Designing a minibinder against a bacterial DUF3368 domain

The surface covered by the binder is built from several helices and the loops beside them, and it mixes charged side chains with hydrophobic ones. It belongs to a DUF3368 domain-containing protein from bacteria.

The target sequence is: MAPAISDSSVLIHLSKIGRLELLREFFSNVIITPAVWKEVVDEGKGRHGAHEVEKAYHEGWIKIAQPENKDILRLLEKELDNGEAEAIALAIENNSAILLVDETNGRKIARSFDLKMTGVIGILIRAKTENKIDSMRNEMEKLIREGGFRISNDLYKKALKVVGE

The starting design, a minibinder of 76 residues, is: RKRFEFTEREKELARAGDYSRLARAVARRLGIDIEPYYDLIDSGPFLTAKQAIFVLSDVYGSDGEADLEASFDEVL

Backbone model:
Amino acid sequence: MAPAISDSSVLIHLSKIGRLELLREFFSNVIITPAVWKEVVDEGKGRHGAHEVEKAYHEGWIKIAQPENKDILRLLEKELDNGEAEAIALAIENNSAILLVDETNGRKIARSFDLKMTGVIGILIRAKTENKIDSMRNEMEKLIREGGFRISNDLYKKALKVVGE
Amino acid sequence: RKRFEFTEREKELARAGDYSRLARAVARRLGIDIEPYYDLIDSGPFLTAKQAIFVLSDVYGSDGEADLEASFDEVL
């Protein structure tokens, strides 16, 4: 079972719909960087994700690590926010890991490095496929309603068809 | 009508179960814009073969699904 490396957005959105624990079920562990911790836990106090990620860290299934290659990190920081840049740099160093990222520019850059990646929709597809959730539709509606997560009409319909709804 | 066929590299990806890279390789070869469906294609660790067939078939339209299914059956 591969580890995951996550940006802030995926953690926050899964927390908003009460599904952060899916990451524990699908990955050997979840690795975040200090910038992601700062954004979600330190700066996110009182918002969704802060308590859930902090609890997961103390339970030992979310871990903190830094990328070692600071040159690649500095280049990435020219195009990406700190959390995304650190996550991608770390994923470059950990070829077996799955990068969790939803933001379009972060995905384009990760794709140029041929990184393995998925996002919130991919996590929910697996959850439905493995019977960890009852309804893909309900979870996507929660993302839209409670998180402001944007899903195109085409992606919404495709996700439902992929899981047989 | 010309039957869809995987390249030898794409067959290797299919055998390895690397459906995300398979989908990206096929799309790149055919000049298909996958950006609207990137979440589905990059769900590779979670995609089954049936799900990969479905994602790729949408890129071709409904006529392509049977050809893709046959190509997967030949590899698997």

Every structure and outcome here is computed, and no binding has been measured. Each mutant is built on, and compared with, the best design so far, called the template. The changes are always in the binder.

1. If you change aspartate 58 to asparagine, binding to the target is predicted to stay put. Asp58, in the binder's fourth helix, rests against the target's Lys158 and forms a salt bridge with it. Asparagine has nearly the same shape but no charge, so it keeps the packing and loses the bridge. That ion pair seems to contribute little, as is common where water competes for the charges.

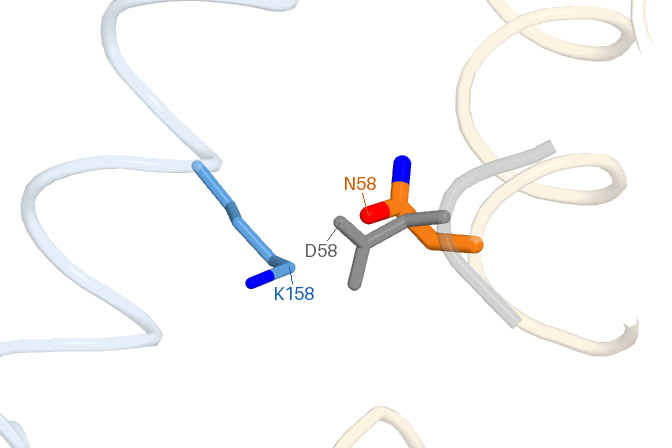
Aspartate 58 to asparagine beside Lys158, with the old side chain in gray, the new one in orange and the target in blue. Each close-up shows one of several predicted models, with close polar atoms joined by dashes; some don't hold up in repeat predictions, and the text doesn't count them.

2. In the aspartate 39 to glycine mutant, the predicted bond with the target is about as strong as in the template. Asp39, in the third helix, pairs with the target's Arg107 and leans on its Leu155. Glycine hardly reaches either. Perhaps holding a charge against a leucine costs about as much as the salt bridge returns.

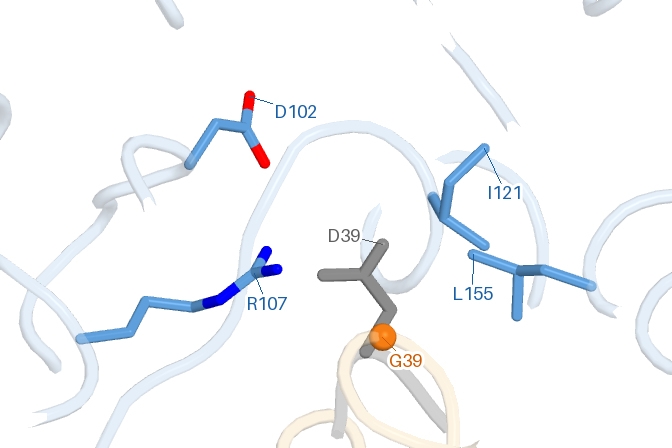
Aspartate 39 to glycine, with the target's Asp102, Arg107, Ile121 and Leu155.

3. If arginine 24 to lysine, phenylalanine 54 to leucine and aspartate 58 to threonine are engineered in together, the target is expected to find the binder an essentially unchanged partner. In the second helix, Lys24 gives up the arginine's salt bridge to the target's Asp114 and only grazes its Arg111. In the fourth, Phe54 covers the target's Lys158, Lys161 and Val162, whereas leucine just brushes the last two. Thr58 touches Lys158 without a bridge. The contacts thin out, yet the combination is tolerated.

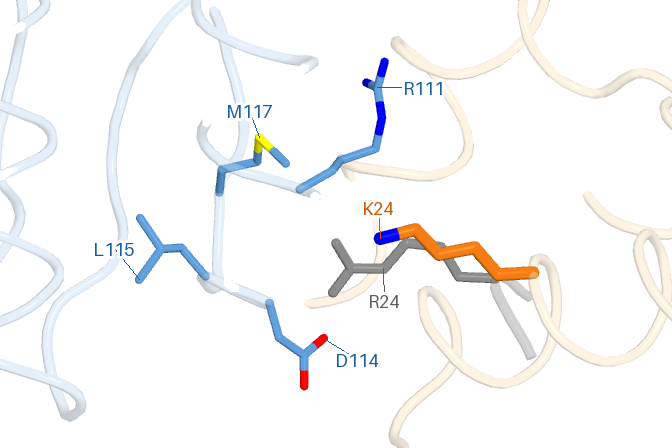
Arginine 24 to lysine, with the target's Arg111, Asp114, Leu115 and Met117.

4. If you change proline 45 to lysine, predicted binding goes down. Pro45, in the third helix, makes slight contact with Ile98 on a strand of the target. The mutant cannot be placed reliably, so its contacts are unknown. A positive charge may be unwelcome beside that hydrophobic side chain.

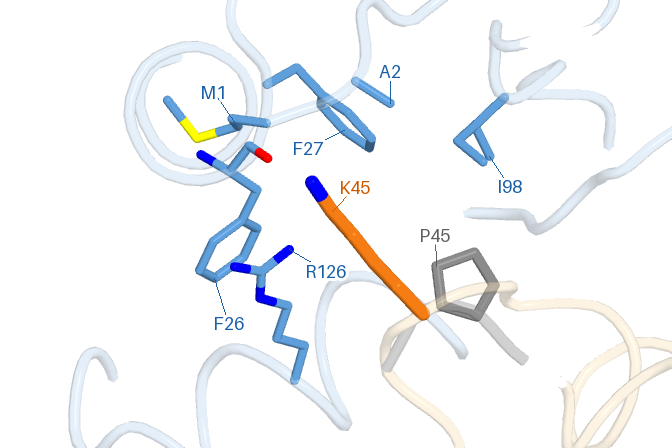
Proline 45 to lysine, laid onto the earlier design's pose, near the target's Phe26, Phe27, Ile98 and Arg126.

5. With arginine 21 to proline and proline 45 to lysine, the modelled bond is weaker than in the template. Arg21, in the second helix, holds the target's Asp114 through packing, a salt bridge and a hydrogen bond to its backbone. Proline can supply neither polar interaction and may distort the helix. No dependable arrangement emerges, but Lys45 is already unfavorable alone, so we cannot tell what Pro21 costs.

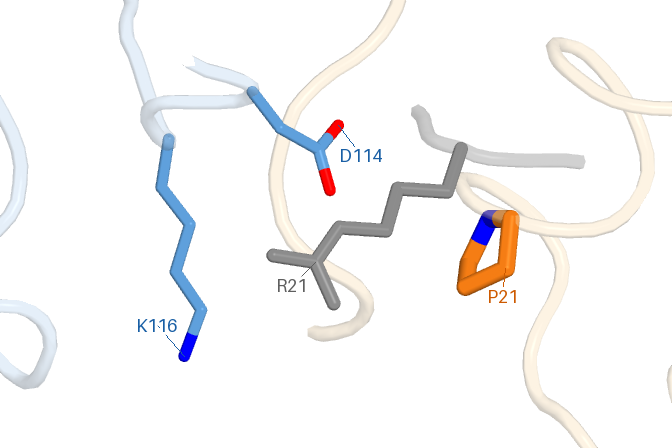
Arginine 21 to proline, with the target's Asp114 and Lys116.

6. If aspartate 39 to alanine is engineered in, the target is predicted to find the binder a tighter partner. The bridge to the target's Arg107 goes, and the new methyl group sits against its Ile121 and Leu155. Nearby, the binder's Tyr38 moves from Arg111 to Leu155, its Ile34 meets Arg111, and its Ser43 forms a hydrogen bond with Thr118. Since glycine brings no gain, the benefit probably comes from the methyl group, through hydrophobic packing or a steadier helix. This mutant becomes the template.

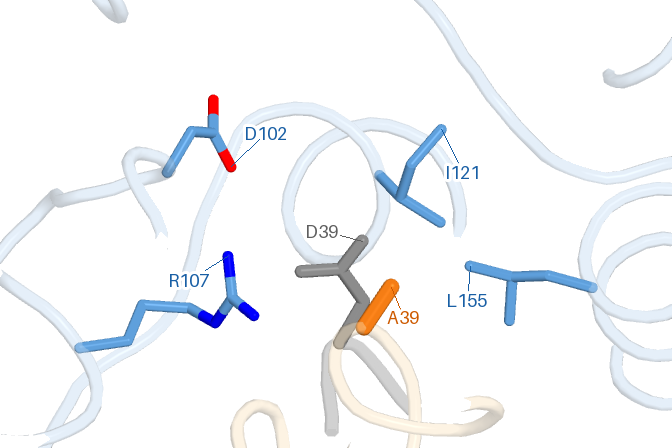
Aspartate 39 to alanine, with the target's Asp102, Arg107, Ile121 and Leu155.

7. If you change arginine 21 to glutamate and glutamate 35 to aspartate, predicted binding drops sharply. In the template, Arg21 lies against the target's Asp114, and Glu35, in a loop, bridges to its Arg107 and Arg111. The mutant has no trustworthy placement. Glu21 would face a like charge, and the shorter Asp35 might fall short of the arginines. Either could be responsible.

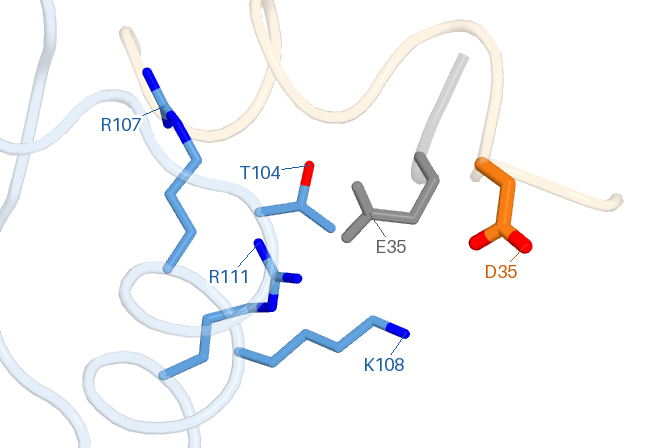
Glutamate 35 to aspartate, with the target's Thr104, Arg107, Lys108 and Arg111.

8. In the leucine 47 to phenylalanine mutant, the predicted bond is far weaker than in the template. Leu47, in the loop after the third helix, only skims the target's Ile125 and Val162, and with phenylalanine no convincing complex is found. Such light contacts do not explain so large a loss. The ring may crowd the interface or disturb the binder's own fold.

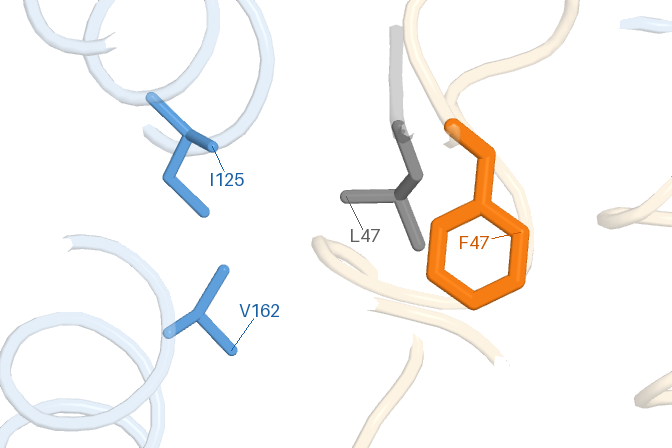
Leucine 47 to phenylalanine, with the target's Ile125 and Val162.

9. If arginine 24 to tyrosine is engineered in, the target is expected to find the binder a looser partner. Both side chains lie against the target's Arg111, so the differences appear elsewhere. The binder's Glu35 loses its bridge to Arg111, Tyr38 leaves Leu155, and Leu40 leaves Val162, while Asp42 gains a backbone hydrogen bond to Thr118. A rigid ring may shift the binder in a way that flexible arginine or lysine does not.

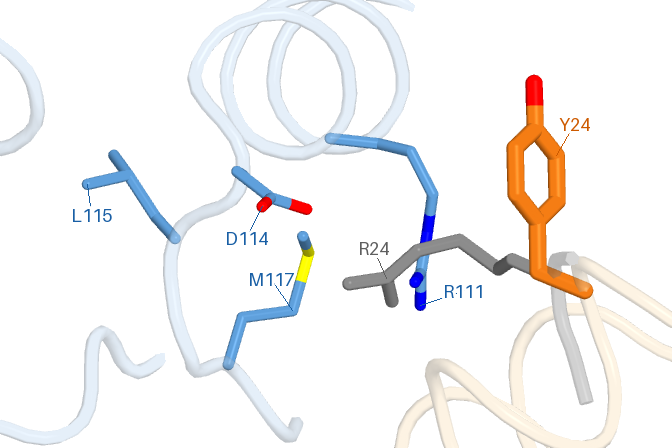
Arginine 24 to tyrosine, with the target's Arg111, Asp114, Leu115 and Met117.

10. If you change leucine 40 to methionine, predicted binding falls. Leu40, in the third helix, nestles against Leu155, Lys158, Ala159 and Val162 on a target helix. Methionine trades Ala159 for Ile125, and the binder's Arg21 and Arg24 pick up contacts with Lys116 and the backbone of Leu115, respectively. New contacts need not mean a better fit: branched leucine probably suits this spot better than a long, flexible chain.

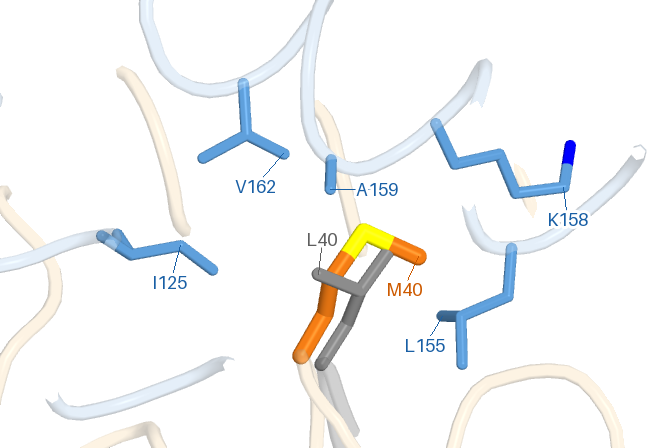
Leucine 40 to methionine, with the target's Ile125, Leu155, Lys158, Ala159 and Val162.

11. In the phenylalanine 46 to valine mutant, the modelled bond is about as strong as in the template. Valine, in the third helix, keeps the ring's contacts with the target's Thr118, Gly122 and Arg126 but cannot reach Phe26, Phe27 or Ile123. The binder's Ile34, Glu35 and Tyr38 also lose contacts. Meanwhile its Pro45 settles onto Ile98, Lys116 and Met117, which may compensate. The change is not kept.

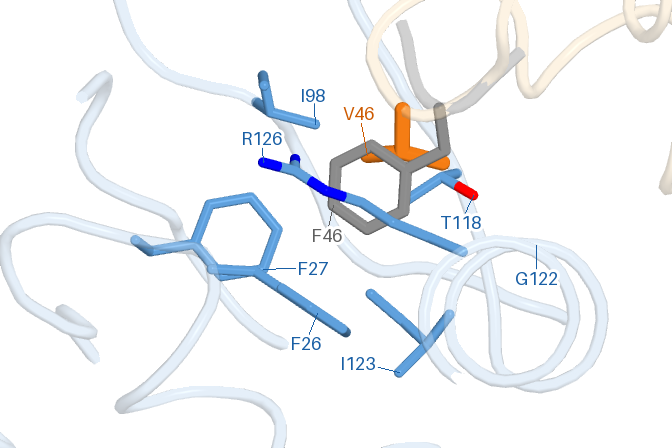
Phenylalanine 46 to valine, with the target's Phe26, Phe27, Thr118, Gly122, Ile123 and Arg126.

12. If tyrosine 38 to arginine is engineered in, the target is predicted to find the binder a much looser partner. Tyr38, in the third helix, lies against the target's Arg107 and Leu155, and an aromatic ring suits both. The mutant's position on the target is uncertain, but arginine would plausibly repel Arg107 and cover the leucine poorly.

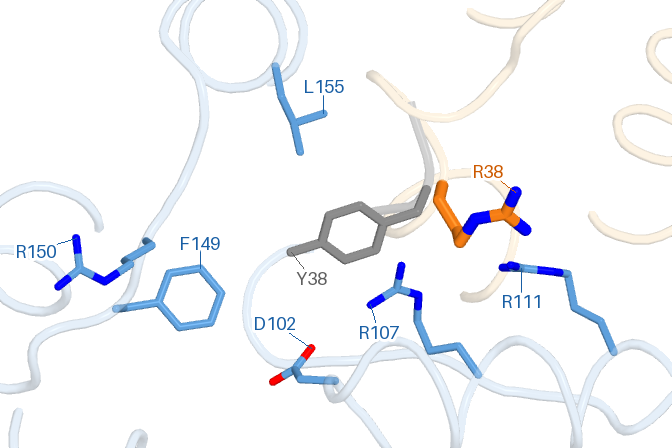
Tyrosine 38 to arginine, laid onto the earlier design's pose, near the target's Asp102, Arg107, Arg111, Phe149 and Leu155.

13. If you change serine 43 to alanine, proline 45 to leucine and isoleucine 53 to valine, predicted binding goes down steeply. In the template, Ser43 in the third helix forms a hydrogen bond with the target's Thr118, and Pro45 grazes its Ile98 and Met117. Ile53, in the fourth helix, has no lasting contact with the target. With no reliable model of this complex, the loss cannot be assigned to any one change.

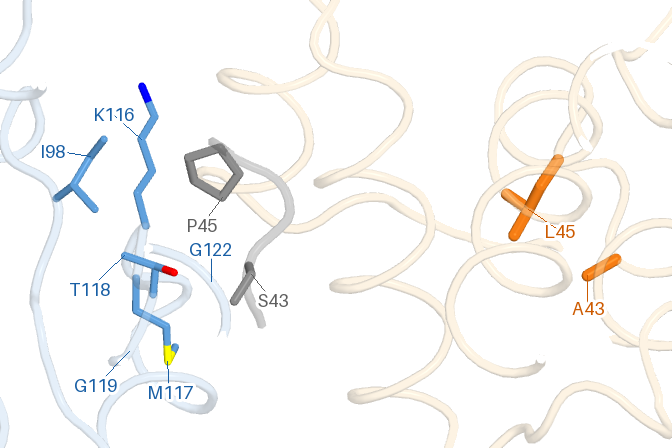
Serine 43 to alanine and proline 45 to leucine, laid onto the earlier design's pose, near the target's Ile98, Lys116, Met117 and Thr118.

14. With arginine 21 to histidine, leucine 47 to alanine and glutamine 51 to lysine, the predicted bond is far weaker than in the template. Gln51, in the fourth helix, forms a hydrogen bond with the target's Thr129 and rests on its Val162. Lysine would bring a charge there, histidine might miss Asp114, and alanine would leave a gap where Leu47 sits. These remain guesses, since the mutant finds no clear placement.

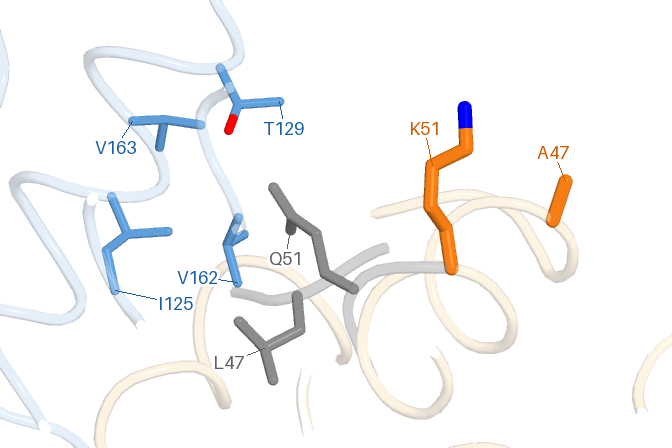
Glutamine 51 to lysine and leucine 47 to alanine, with the target's Ile125, Thr129, Val162 and Val163.

15. If serine 43 to alanine, aspartate 58 to glutamate and valine 59 to leucine are engineered in, the target is expected to find the binder a tighter partner. Ala43 gives up the hydrogen bond and lightly touches the target's Thr118, Gly122 and Ile125. Glu58 keeps the bridge to Lys158, and position 59, in the fourth helix, has no consistent target contact before or after. The binder's Asp42 gains a backbone hydrogen bond to Thr118 but loses a bridge to Arg107, and Leu40 leaves Val162. These contacts give no clear explanation, although alanine and glutamate generally favor helices more than the residues they replace. All three changes enter the template.

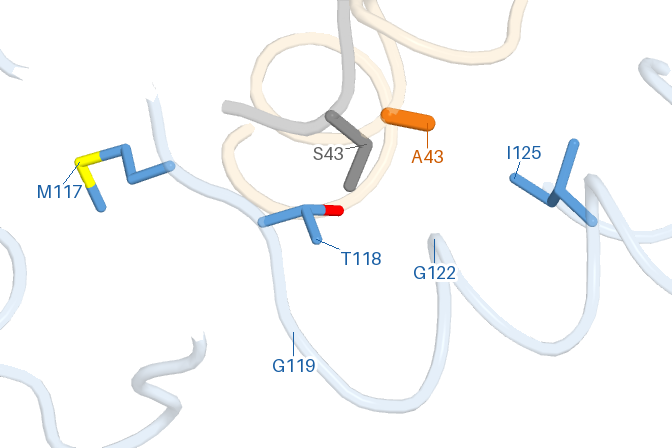
Serine 43 to alanine, with the target's Met117, Thr118, Gly119, Gly122 and Ile125.

16. If you change alanine 39 to leucine and phenylalanine 54 to leucine, predicted binding goes down. Leu39 reaches the target's Ile151 as well as Ile121 and Leu155, while Leu54 only brushes Lys161 and Val162. The binder's Asp42 and Glu58 gain salt bridges, but Glu35 loses Arg107 and Tyr38 loses Leu155. Because Leu54 is tolerated in mutant 3, crowding at position 39 is the likelier cause, though it is not tested alone.

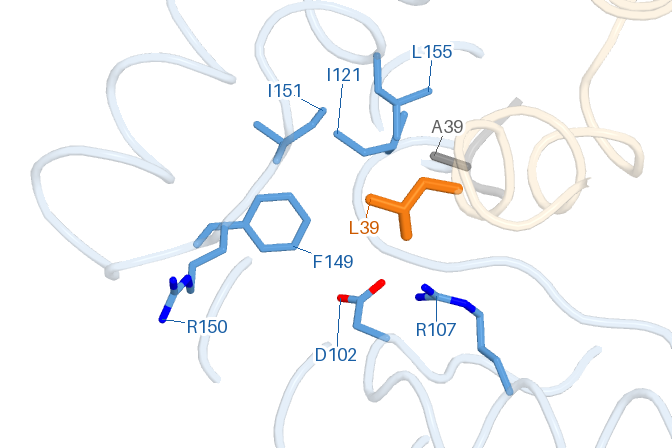
Alanine 39 to leucine, with the target's Arg107, Ile121, Phe149, Ile151 and Leu155.

17. In the alanine 70 to arginine mutant, the predicted bond is about as strong as in the template. Neither side chain, in the fifth helix, makes persistent contact with the target, which probably explains why the added size and charge matter so little. The template keeps alanine.

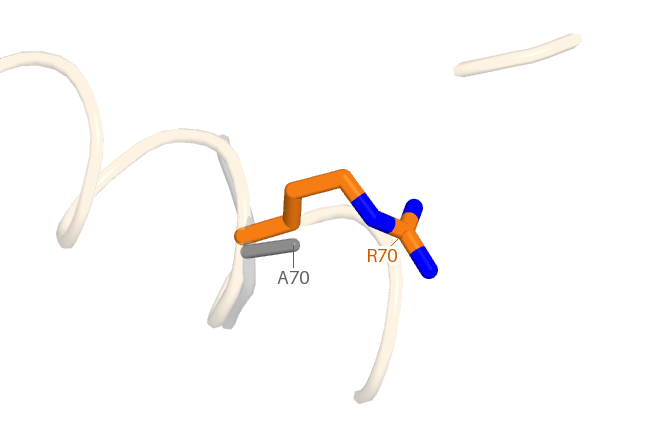
Alanine 70 to arginine, with no target residue close enough to be drawn.

18. If proline 45 to leucine and leucine 68 to isoleucine are engineered in, the target is predicted to find the binder a tighter partner. Where proline only grazes the target, Leu45 lies against Ile98, Lys116 and Met117. The binder's Phe46 shifts from Gly122 and Ile123 toward Ile98, and its Asp42 exchanges the backbone hydrogen bond with Thr118 for packing. Position 68, in the fifth helix, stays out of steady contact. Hydrophobic packing by Leu45 is a plausible source of the gain, but the change is not isolated. Since Ala43 and Leu45 coexist here, the loss in mutant 13 may reflect Val53 or the different template. Both changes are kept.

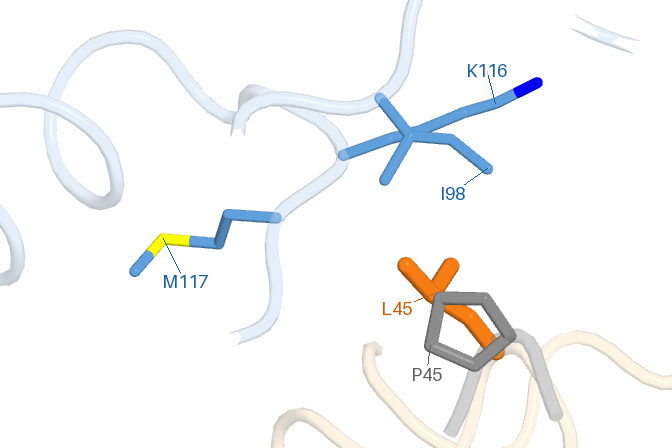
Proline 45 to leucine, with the target's Ile98, Lys116 and Met117.

Mutant 18 is the best design overall. It carries Ala39, Ala43, Leu45, Glu58, Leu59 and Ile68, its interface is modelled with confidence, and it is predicted to bind far better than the starting design.

Its sequence is: RKRFEFTEREKELARAGDYSRLARAVARRLGIDIEPYYALIDAGLFLTAKQAIFVLSELYGSDGEADIEASFDEVL

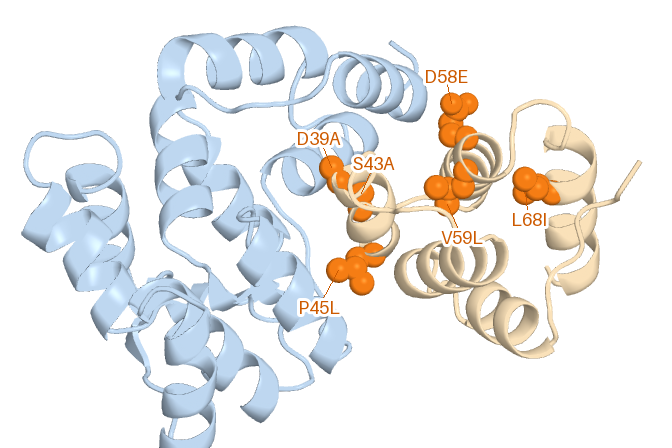
The whole final complex, with the target in pale blue, the binder in pale orange and the side chains that differ from the start as orange spheres.

What does this target want from a binder? The predictions favor a largely hydrophobic face on the binder's third helix, with side chains of carefully matched size. They favor tyrosine at 38 against the target's Arg107 and Leu155, a small alanine at 39 against Ile121 and Leu155, and leucine at 40 against Leu155, Lys158 and Ala159. Leucine at 45, over Ile98 and Met117, and alanine at 43 belong to the best design, though their separate contributions are unknown. Position 46 accepts either phenylalanine or valine.

Around this center, the favored design keeps the binder's Arg21 opposite the target's Asp114, Glu35 opposite Arg107 and Gln51 opposite Thr129, although these positions are only changed in combinations. The salt bridge from position 58 to Lys158 appears optional. The predictions argue against arginine at 38, lysine at 45, methionine at 40, rings like tyrosine at 24 or phenylalanine at 47, and probably anything as bulky as leucine at 39.